# Substitutions in a minibinder against an Agromyces atrinae pentapeptide repeat protein

The target was the pentapeptide repeat-containing protein from Agromyces atrinae.

Target sequence: MTNRRTAPPTRSPRLSPVRLEGLTAGDALDIESGAHLDGFELDALTLDSIELASANLSECRLASITAIDVDLAGARISDSVIERWNVPVLAARRSTWRDVEVRDSRIGSAEFYGSEVRSVLFENCKLGFVNLRGATFTDIRFVDCTIDELDLGQATVSRLAFERTSVDQIELAGATLEHTDLRGARLAVVNGVDRLRGTIVTPEQLSLLAPLIAANLGIDVDD

Starting minibinder sequence: SEEEIRKAVRRVYKLLMALYKYGGSEEEAREIAEELVEAADYVIEDLGFEPLLRFRDSFRNFLSLSEEEKKEVARSFRKFVDEV

Co-folded model of the target and the binder:
Amino acid sequence: MTNRRTAPPTRSPRLSPVRLEGLTAGDALDIESGAHLDGFELDALTLDSIELASANLSECRLASITAIDVDLAGARISDSVIERWNVPVLAARRSTWRDVEVRDSRIGSAEFYGSEVRSVLFENCKLGFVNLRGATFTDIRFVDCTIDELDLGQATVSRLAFERTSVDQIELAGATLEHTDLRGARLAVVNGVDRLRGTIVTPEQLSLLAPLIAANLGIDVDD
Amino acid sequence: SEEEIRKAVRRVYKLLMALYKYGGSEEEAREIAEELVEAADYVIEDLGFEPLLRFRDSFRNFLSLSEEEKKEVARSFRKFVDEV
């Protein structure tokens, strides 16, 4: 008897390059909760706080931003570029992100609880704690990043990939993953190994995971 | 009040994250570290929120910690803040 098993279609993240032309130069006066910014460039701002809760940002460049916190809770961000941010706390709970590039940035805590994040590139970023609990995370790529903790607890993830990226700790408890390519991630700690369905790993990564998988299955490993 | 404590603890968190992923000058880092200690002491002493005491020494010595120690302090405090 032959076991007919077809692998699910392997799907790499689908990312569209963001192309920005003819931007209007904005400044701190354009920043307010509920703002509608279309085709704006906010560049070289240093503020205590950036308040953009419930804002709608479309075709924007947000460059060279230093702020203790950026509030994007409930905001919509599309077709935009974020670059050279130095932001200890990014509050983006229940926000919607689509076709965004995040580049050359440092973020201490990025809070995406309950958010819908689609078609986003993170490149050359240093990220502390990335909270994606309860989020939908689709078509995402991390390239040349460091991530201290990636929390995907109870998240729905489809088409996620890493290239030359370290992830010190990844949390998978309650997650639903498909087409999640971990091969480009240097992983140190993995929690929730019972949720690894839908991932792709290297043989080296499998060796790292083997004790955790064995423990999860009740396999006692001694001498 | 609980809201006052929660807001003050969140301010301590923002200052700690500023030091944790800091990329600027040493002088500015020392200024942020002093502000972190002052904010934590306000919560402990003025608001009487004693559960924050366990972090006081770590905050006072934060800049001299190794990178792994800084990460563990930051992780522990993040979890603490989620419970407040």

Nothing here was measured; every structure and every effect on binding is a prediction.

## p.Lys14Leu + p.Arg78Ala

The mutant p.Lys14Leu + p.Arg78Ala was predicted to be damaging relative to the starting design. Lys14, on binder helix 1, had formed a salt bridge with target Asp69, while Arg78, on helix 4, had paired with target Glu149 and rested against Phe129. The mutant could not be placed reliably on the target, so its contacts offered no way to divide the blame. The starting design remained the incumbent.

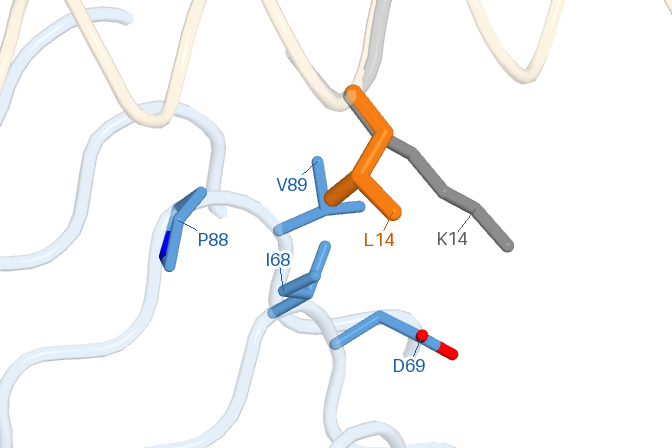
The site of p.Lys14Leu, with the mutant overlaid on the earlier pose, shows the old side chain in gray, the new in orange, and target Ile68, Asp69, Pro88 and Val89 in blue. The close-ups each come from a single predicted structure, whose polar contacts are dashed; the discussion ignores those that don't recur across predictions.

## p.Lys21Met + p.Ala33Gln

Predicted affinity rose with p.Lys21Met + p.Ala33Gln, and this mutant became the incumbent. On binder helix 1, Lys21 had touched target Gly108 and paired with Asp148. Methionine gave up that salt bridge but kept Gly108, lay against target Lys126 and made a backbone hydrogen bond to Arg106. Binder Tyr20 lost its packing against target Asp148, though their hydrogen bond survived. A neutral chain probably suited those basic neighbours better than lysine did. Gln33, on binder helix 2, made no lasting contact, although its contribution was not isolated.

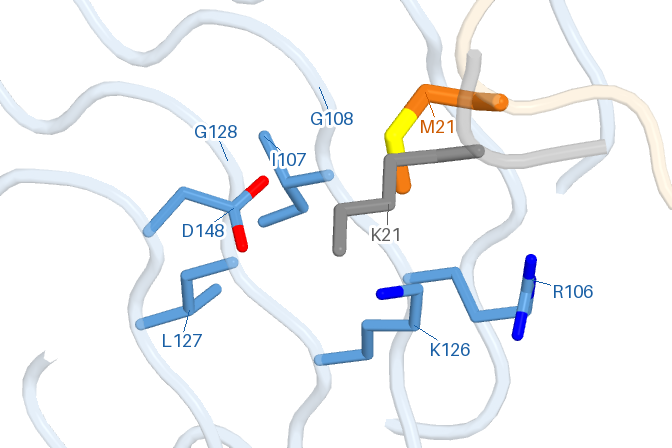
Binder p.Lys21Met is shown with target Arg106, Gly108, Lys126 and Asp148.

## p.Arg75Asn + p.Arg78Asn

With p.Arg75Asn + p.Arg78Asn, computed binding went down. In the incumbent, these helix 4 arginines lay against target Phe129 and paired with Glu149, and Arg78 also reached target Glu111. The asparagines lost those salt bridges; Asn75 still leaned on Phe129, but Asn78 only grazed it. Short, neutral amides apparently served this acidic patch poorly, despite a new bridge from binder Arg10 to target Glu111.

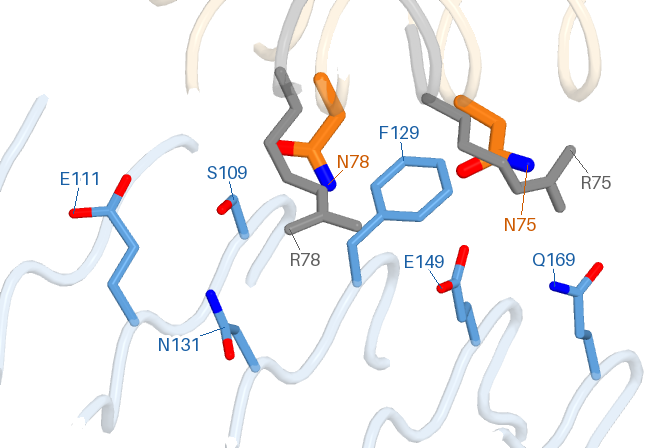
Binder p.Arg75Asn + p.Arg78Asn is shown with target Glu111, Phe129 and Glu149.

## p.Tyr20Arg + p.Arg75Asn

Predicted affinity fell sharply for p.Tyr20Arg + p.Arg75Asn. Tyr20, on binder helix 1, had set its ring against target Phe129 and hydrogen-bonded to Asp148, while binder Arg75 had paired with target Glu149. No dependable arrangement of the complex emerged. Since the previous mutant also carried Asn75 and suffered less, losing the tyrosine probably added to the damage.

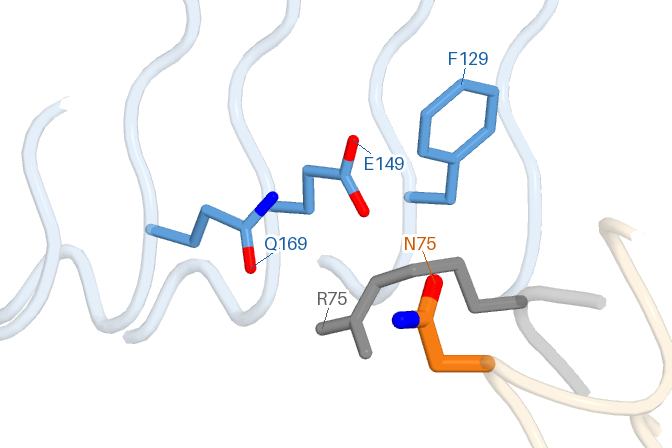
Binder p.Arg75Asn appears beside target Phe129, Glu149 and Gln169.

## p.Ala8Gly + p.Leu53Arg

The pair p.Ala8Gly + p.Leu53Arg was predicted to be tolerated, with essentially no change. Neither position 8 on binder helix 1 nor position 53 on helix 3 consistently touched the target before or after, which presumably explains the indifference. The substitutions were not carried forward.

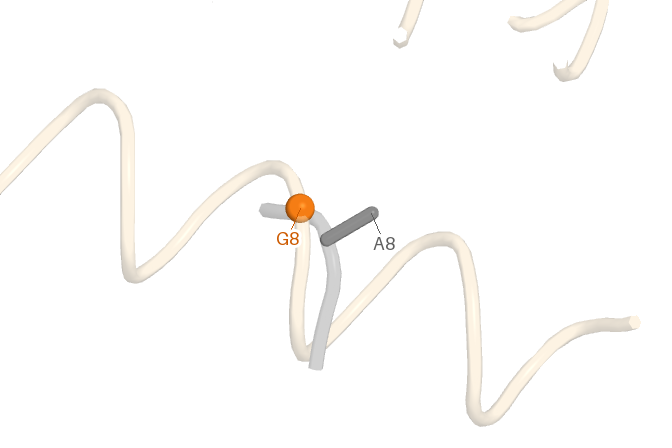
Binder p.Ala8Gly is shown with no target residue near enough to draw.

## p.Met21Tyr + p.Lys71Arg

The modelled interface deteriorated with p.Met21Tyr + p.Lys71Arg. Binder Tyr21 kept methionine's contacts, extended to target Leu127 and Gly128, and hydrogen-bonded to Asp148 and the Gly128 backbone. On helix 4, position 71 switched its salt bridge from target Asp168 to Asp148, and binder Arg75 picked up Asp168. These richer contacts did not explain the loss, though crowding around Asp148 is one possibility.

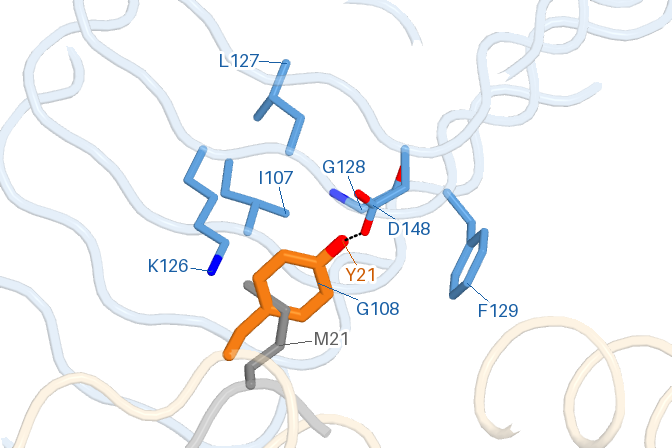
Binder p.Met21Tyr is drawn among target Lys126, Leu127, Gly128 and Asp148.

## p.Lys14Val + p.Ala74Phe

Computed binding went down steeply with p.Lys14Val + p.Ala74Phe. Binder Val14 exchanged the salt bridge to target Asp69 for nonpolar contact with Ile68 and Val89. On helix 4, Phe74 met target Phe129 as alanine had, but binder Arg75 lost that ring, Arg78 lost its bridge to target Glu111, and binder Met21 shifted from target Gly108 toward Val87 and Pro88. The pattern suggested that bulk at position 74 had wedged its neighbours away, although valine may have contributed.

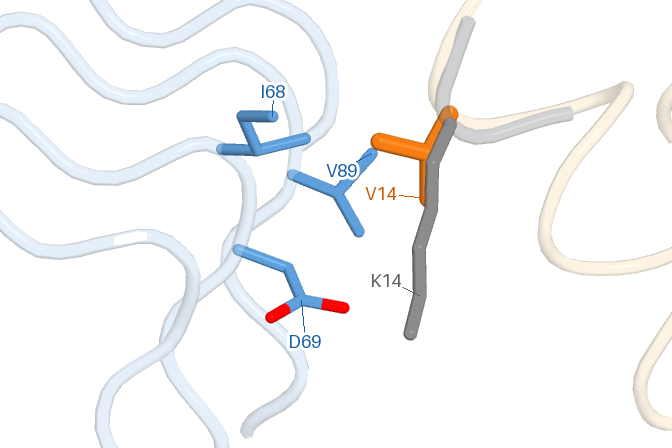
Binder p.Lys14Val is shown with target Ile68, Asp69 and Val89.

## p.Lys14Arg + p.Met21Tyr

The combination p.Lys14Arg + p.Met21Tyr was predicted to be severely damaging. Binder Arg14 preserved the bridge to target Asp69 and added Ile68 and Val89. Binder Tyr21 again hydrogen-bonded to target Gly128 and Asp148, this time without the backbone bond to Arg106. The contacts hardly accounted for so large a drop, but Tyr21 had now appeared in two losing mutants, suggesting a poor fit for its rigid ring.

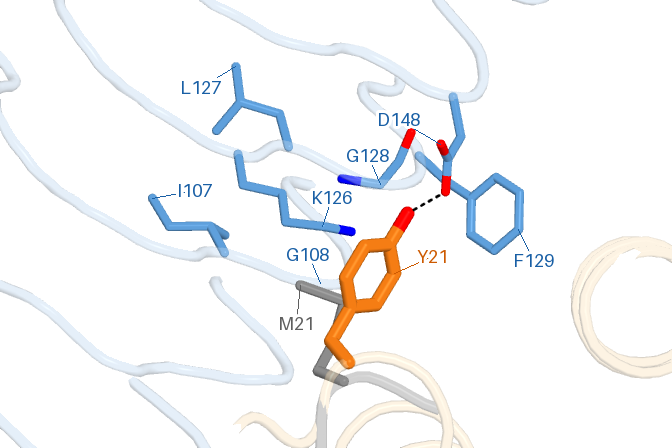
Binder p.Met21Tyr appears with target Gly108, Lys126, Gly128 and Asp148.

## p.Met21Thr + p.Arg75Thr

Predicted affinity decreased greatly with p.Met21Thr + p.Arg75Thr. Binder Thr21 retained target Gly108 but lost Arg106 and Lys126. Binder Thr75 merely brushed target Phe129 and Glu149, with no salt bridge, and binder Arg78 let go of target Glu111. Threonine was probably too short for one or both sites, and its branched side chain is also less comfortable in a helix.

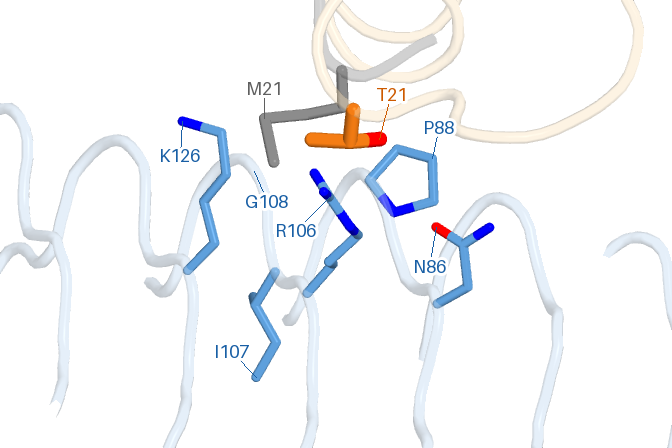
Binder p.Met21Thr is shown near target Arg106, Gly108 and Lys126.

## p.Met17Arg + p.Arg75Lys

The modelled interface deteriorated badly with p.Met17Arg + p.Arg75Lys. Met17, on binder helix 1, had nestled among target Pro88, Val89, Gly108, Ser109 and Phe129, and binder Arg75 had engaged target Phe129 and Glu149. The mutant yielded no trustworthy binding position. Forcing a charge into methionine's largely nonpolar seat was a likely cause, but the effect of Lys75 could not be separated.

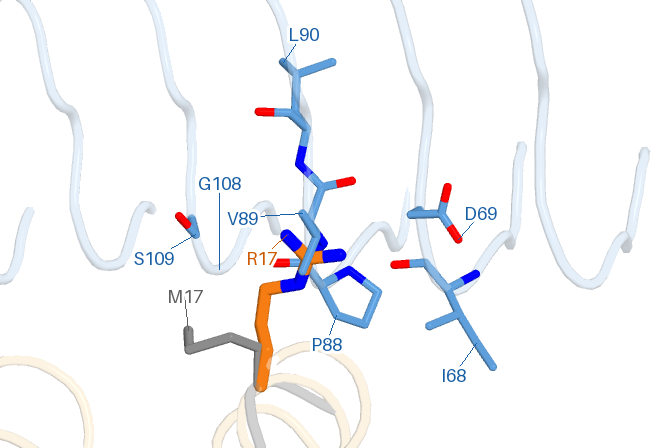
Binder p.Met17Arg, overlaid on the earlier pose, is shown with target Pro88, Val89, Gly108 and Ser109.

## p.Ala74Trp + p.Arg75Lys

For p.Ala74Trp + p.Arg75Lys, predicted affinity fell a long way. Where alanine had touched only target Phe129, binder Trp74 also covered Gly128 and Asp148. Binder Lys75 traded target Phe129 and Glu149 for a hydrogen bond to Gln169. Tellingly, binder Met17 and Tyr20 both came off Phe129. As with phenylalanine, a large ring at position 74 seemed to make its contacts at its neighbours' expense.

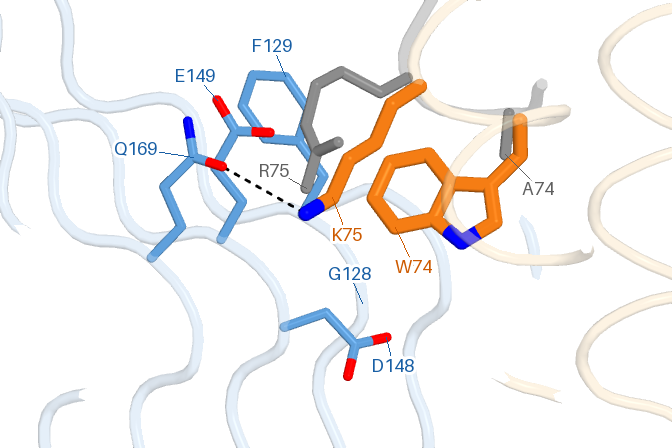
Binder p.Ala74Trp + p.Arg75Lys is drawn with target Phe129, Asp148, Glu149 and Gln169.

## p.Ala18Leu + p.Arg78Glu

The mutant p.Ala18Leu + p.Arg78Glu was predicted to be damaging. Leu18, on binder helix 1, touched target Pro88 just as alanine had. Binder Glu78 stayed against target Phe129 but forfeited the bridges to Glu111 and Glu149, and binder Met17 lost target Ser109. Repulsion from placing a carboxylate beside those glutamates was the simplest reading, though leucine was not tested alone.

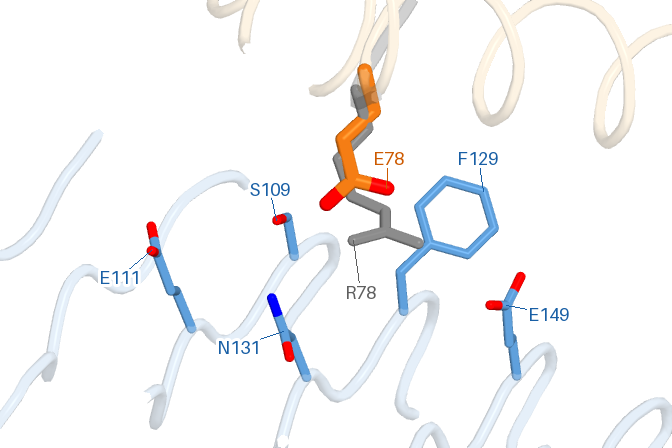
Binder p.Arg78Glu is shown with target Glu111, Phe129 and Glu149.

## p.Lys14Gly + p.Lys79Tyr

Computed binding went up with p.Lys14Gly + p.Lys79Tyr, and both substitutions entered the incumbent. Binder Gly14 lost the bridge to target Asp69 and only skimmed Ile68, Pro88 and Val89. Position 79, on helix 4, had no persistent target contact as either residue. Binder Lys71 and Arg75 also lost packing against target Asp148 and Phe129, respectively. The contacts therefore left the gain unexplained, but the Asp69 bridge was evidently dispensable, so its loss was a weak explanation for earlier setbacks.

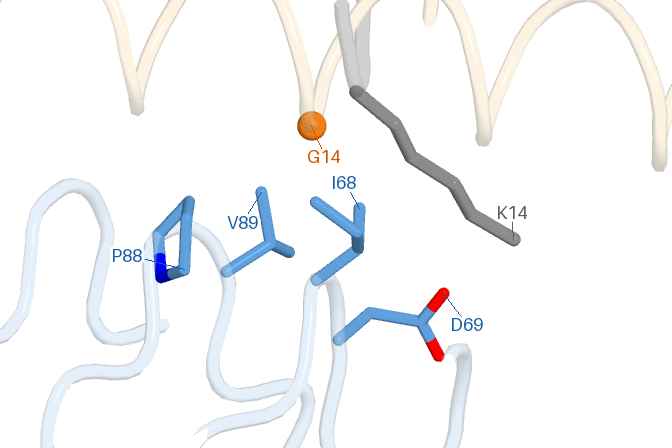
Binder p.Lys14Gly appears with target Ile68, Asp69, Pro88 and Val89.

## p.Tyr13Leu + p.Gly23Glu

The pair p.Tyr13Leu + p.Gly23Glu was predicted to be advantageous and was carried forward. On binder helix 1, Leu13 kept tyrosine's contact with target Val89 but lost its packing and hydrogen bond with Ser109. In the binder's following loop, Gly23 had scarcely reached target Arg106, whereas glutamate formed salt bridges with Arg106 and Lys126. Binder Arg78 now hydrogen-bonded to target Ser109 and binder Arg75 regained Phe129, although binder Asp82 came close to the similarly charged target Glu111. Complementing the basic patch plausibly helped, as may the smaller residue at position 13.

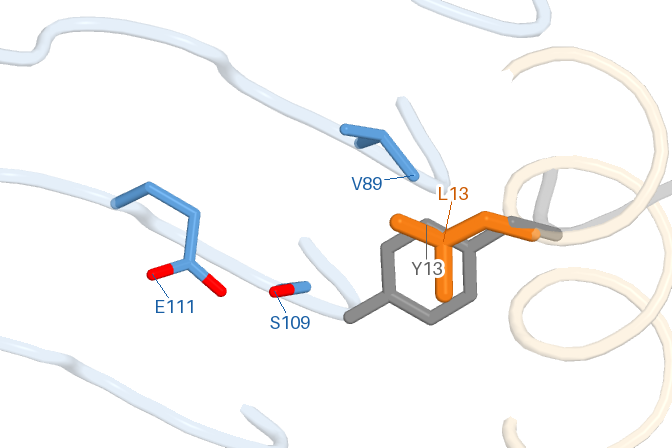
Binder p.Tyr13Leu is shown with target Val89, Ser109 and Glu111.

## p.Arg78Phe + p.Asp82Ala

Predicted affinity held about level with p.Arg78Phe + p.Asp82Ala, so the incumbent stayed. Binder Phe78 replaced arginine's polar bonds to target Ser109 and Glu111 with broad packing across Ser109, Ala110, Glu111, Phe129 and Asn131. Further along helix 4, Ala82 removed both a bridge to target Arg93 and the unfavourable charge near Glu111. Binder Tyr79 gained a hydrogen bond to target Asp151. Gains and losses apparently cancelled.

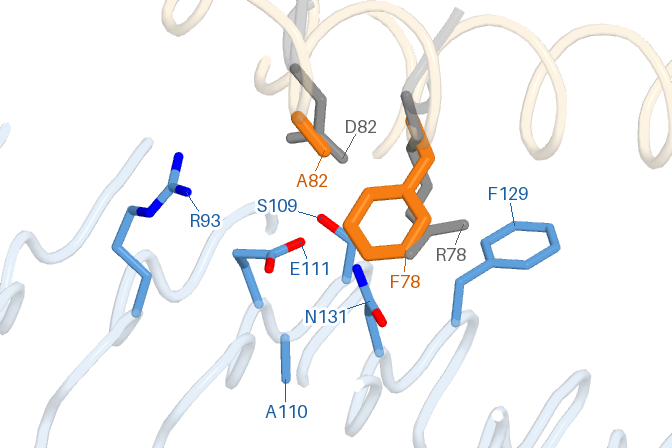
Binder p.Arg78Phe + p.Asp82Ala is drawn with target Arg93, Glu111, Phe129 and Asn131.

## p.Arg10Lys + p.Glu23Leu

The mutant p.Arg10Lys + p.Glu23Leu was predicted to be tolerated, but did not displace the incumbent. Arg10, on binder helix 1, had bridged to target Glu51 and Asp71; lysine made only glancing contact with Asp71. Binder Leu23 rested on target Arg106 in place of glutamate's salt bridges. Those ion pairs may have contributed little net energy, as is common near solvent, which cautions against crediting the earlier gain to the charge of Glu23 alone.

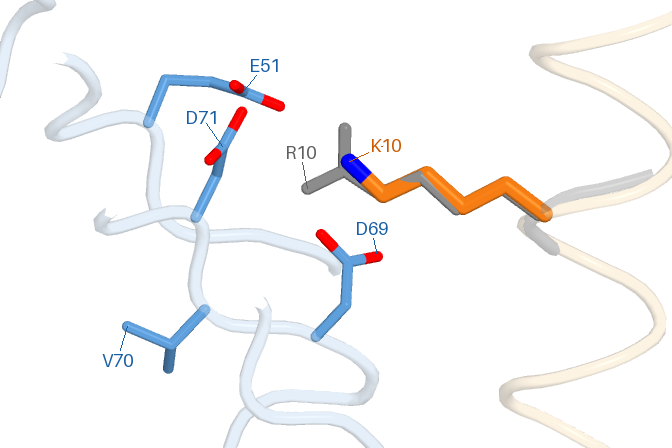
Binder p.Arg10Lys is shown with target Glu51, Asp69 and Asp71.

## The resulting design and what the predictions favour

The best design carried p.Tyr13Leu + p.Lys14Gly + p.Lys21Met + p.Gly23Glu + p.Ala33Gln + p.Lys79Tyr, and its modelled interface was greatly improved over the start.

Final sequence: SEEEIRKAVRRVLGLLMALYMYEGSEEEAREIQEELVEAADYVIEDLGFEPLLRFRDSFRNFLSLSEEEKKEVARSFRYFVDEV

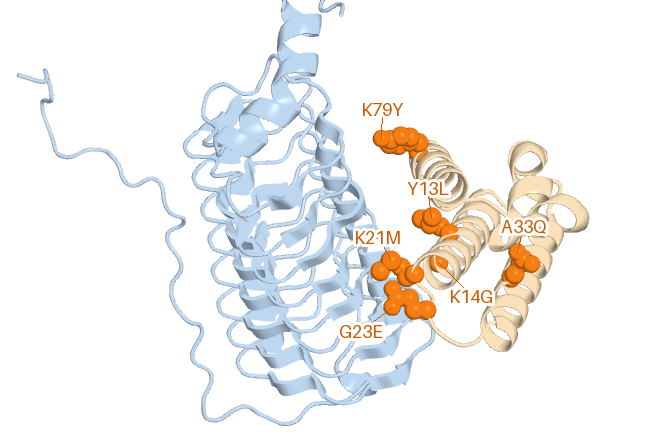
The whole final complex is shown with the target pale blue, the binder pale orange, and side chains differing from the start as orange spheres.

The predictions favoured a binder whose helices 1 and 4 closed around target Phe129, using a nonpolar Met17, an aromatic Tyr20 that also bonded to target Asp148, and a small Ala74. Binder Leu13 and Ala18 extended this packing over target Val89 and Pro88. Long basic side chains at binder positions 71, 75 and 78 met target Asp168, Glu149 and Glu111, respectively, although phenylalanine could serve at 78 alongside Ala82. Near target Arg106 and Lys126, the models preferred a flexible, neutral methionine at binder position 21 and accepted glutamate or leucine at 23. Binder position 14 needed no side chain, and the salt bridges of Arg10 appeared negotiable.

Because substitutions came in pairs, the warnings remain inferences. The predictions argued against large rings at binder position 74, arginine at 17 or 20, tyrosine or threonine at 21, short or acidic residues at 78, and replacing Arg75, even with lysine. They generally favoured preserving the fit around target Phe129 over adding contacts through bulk.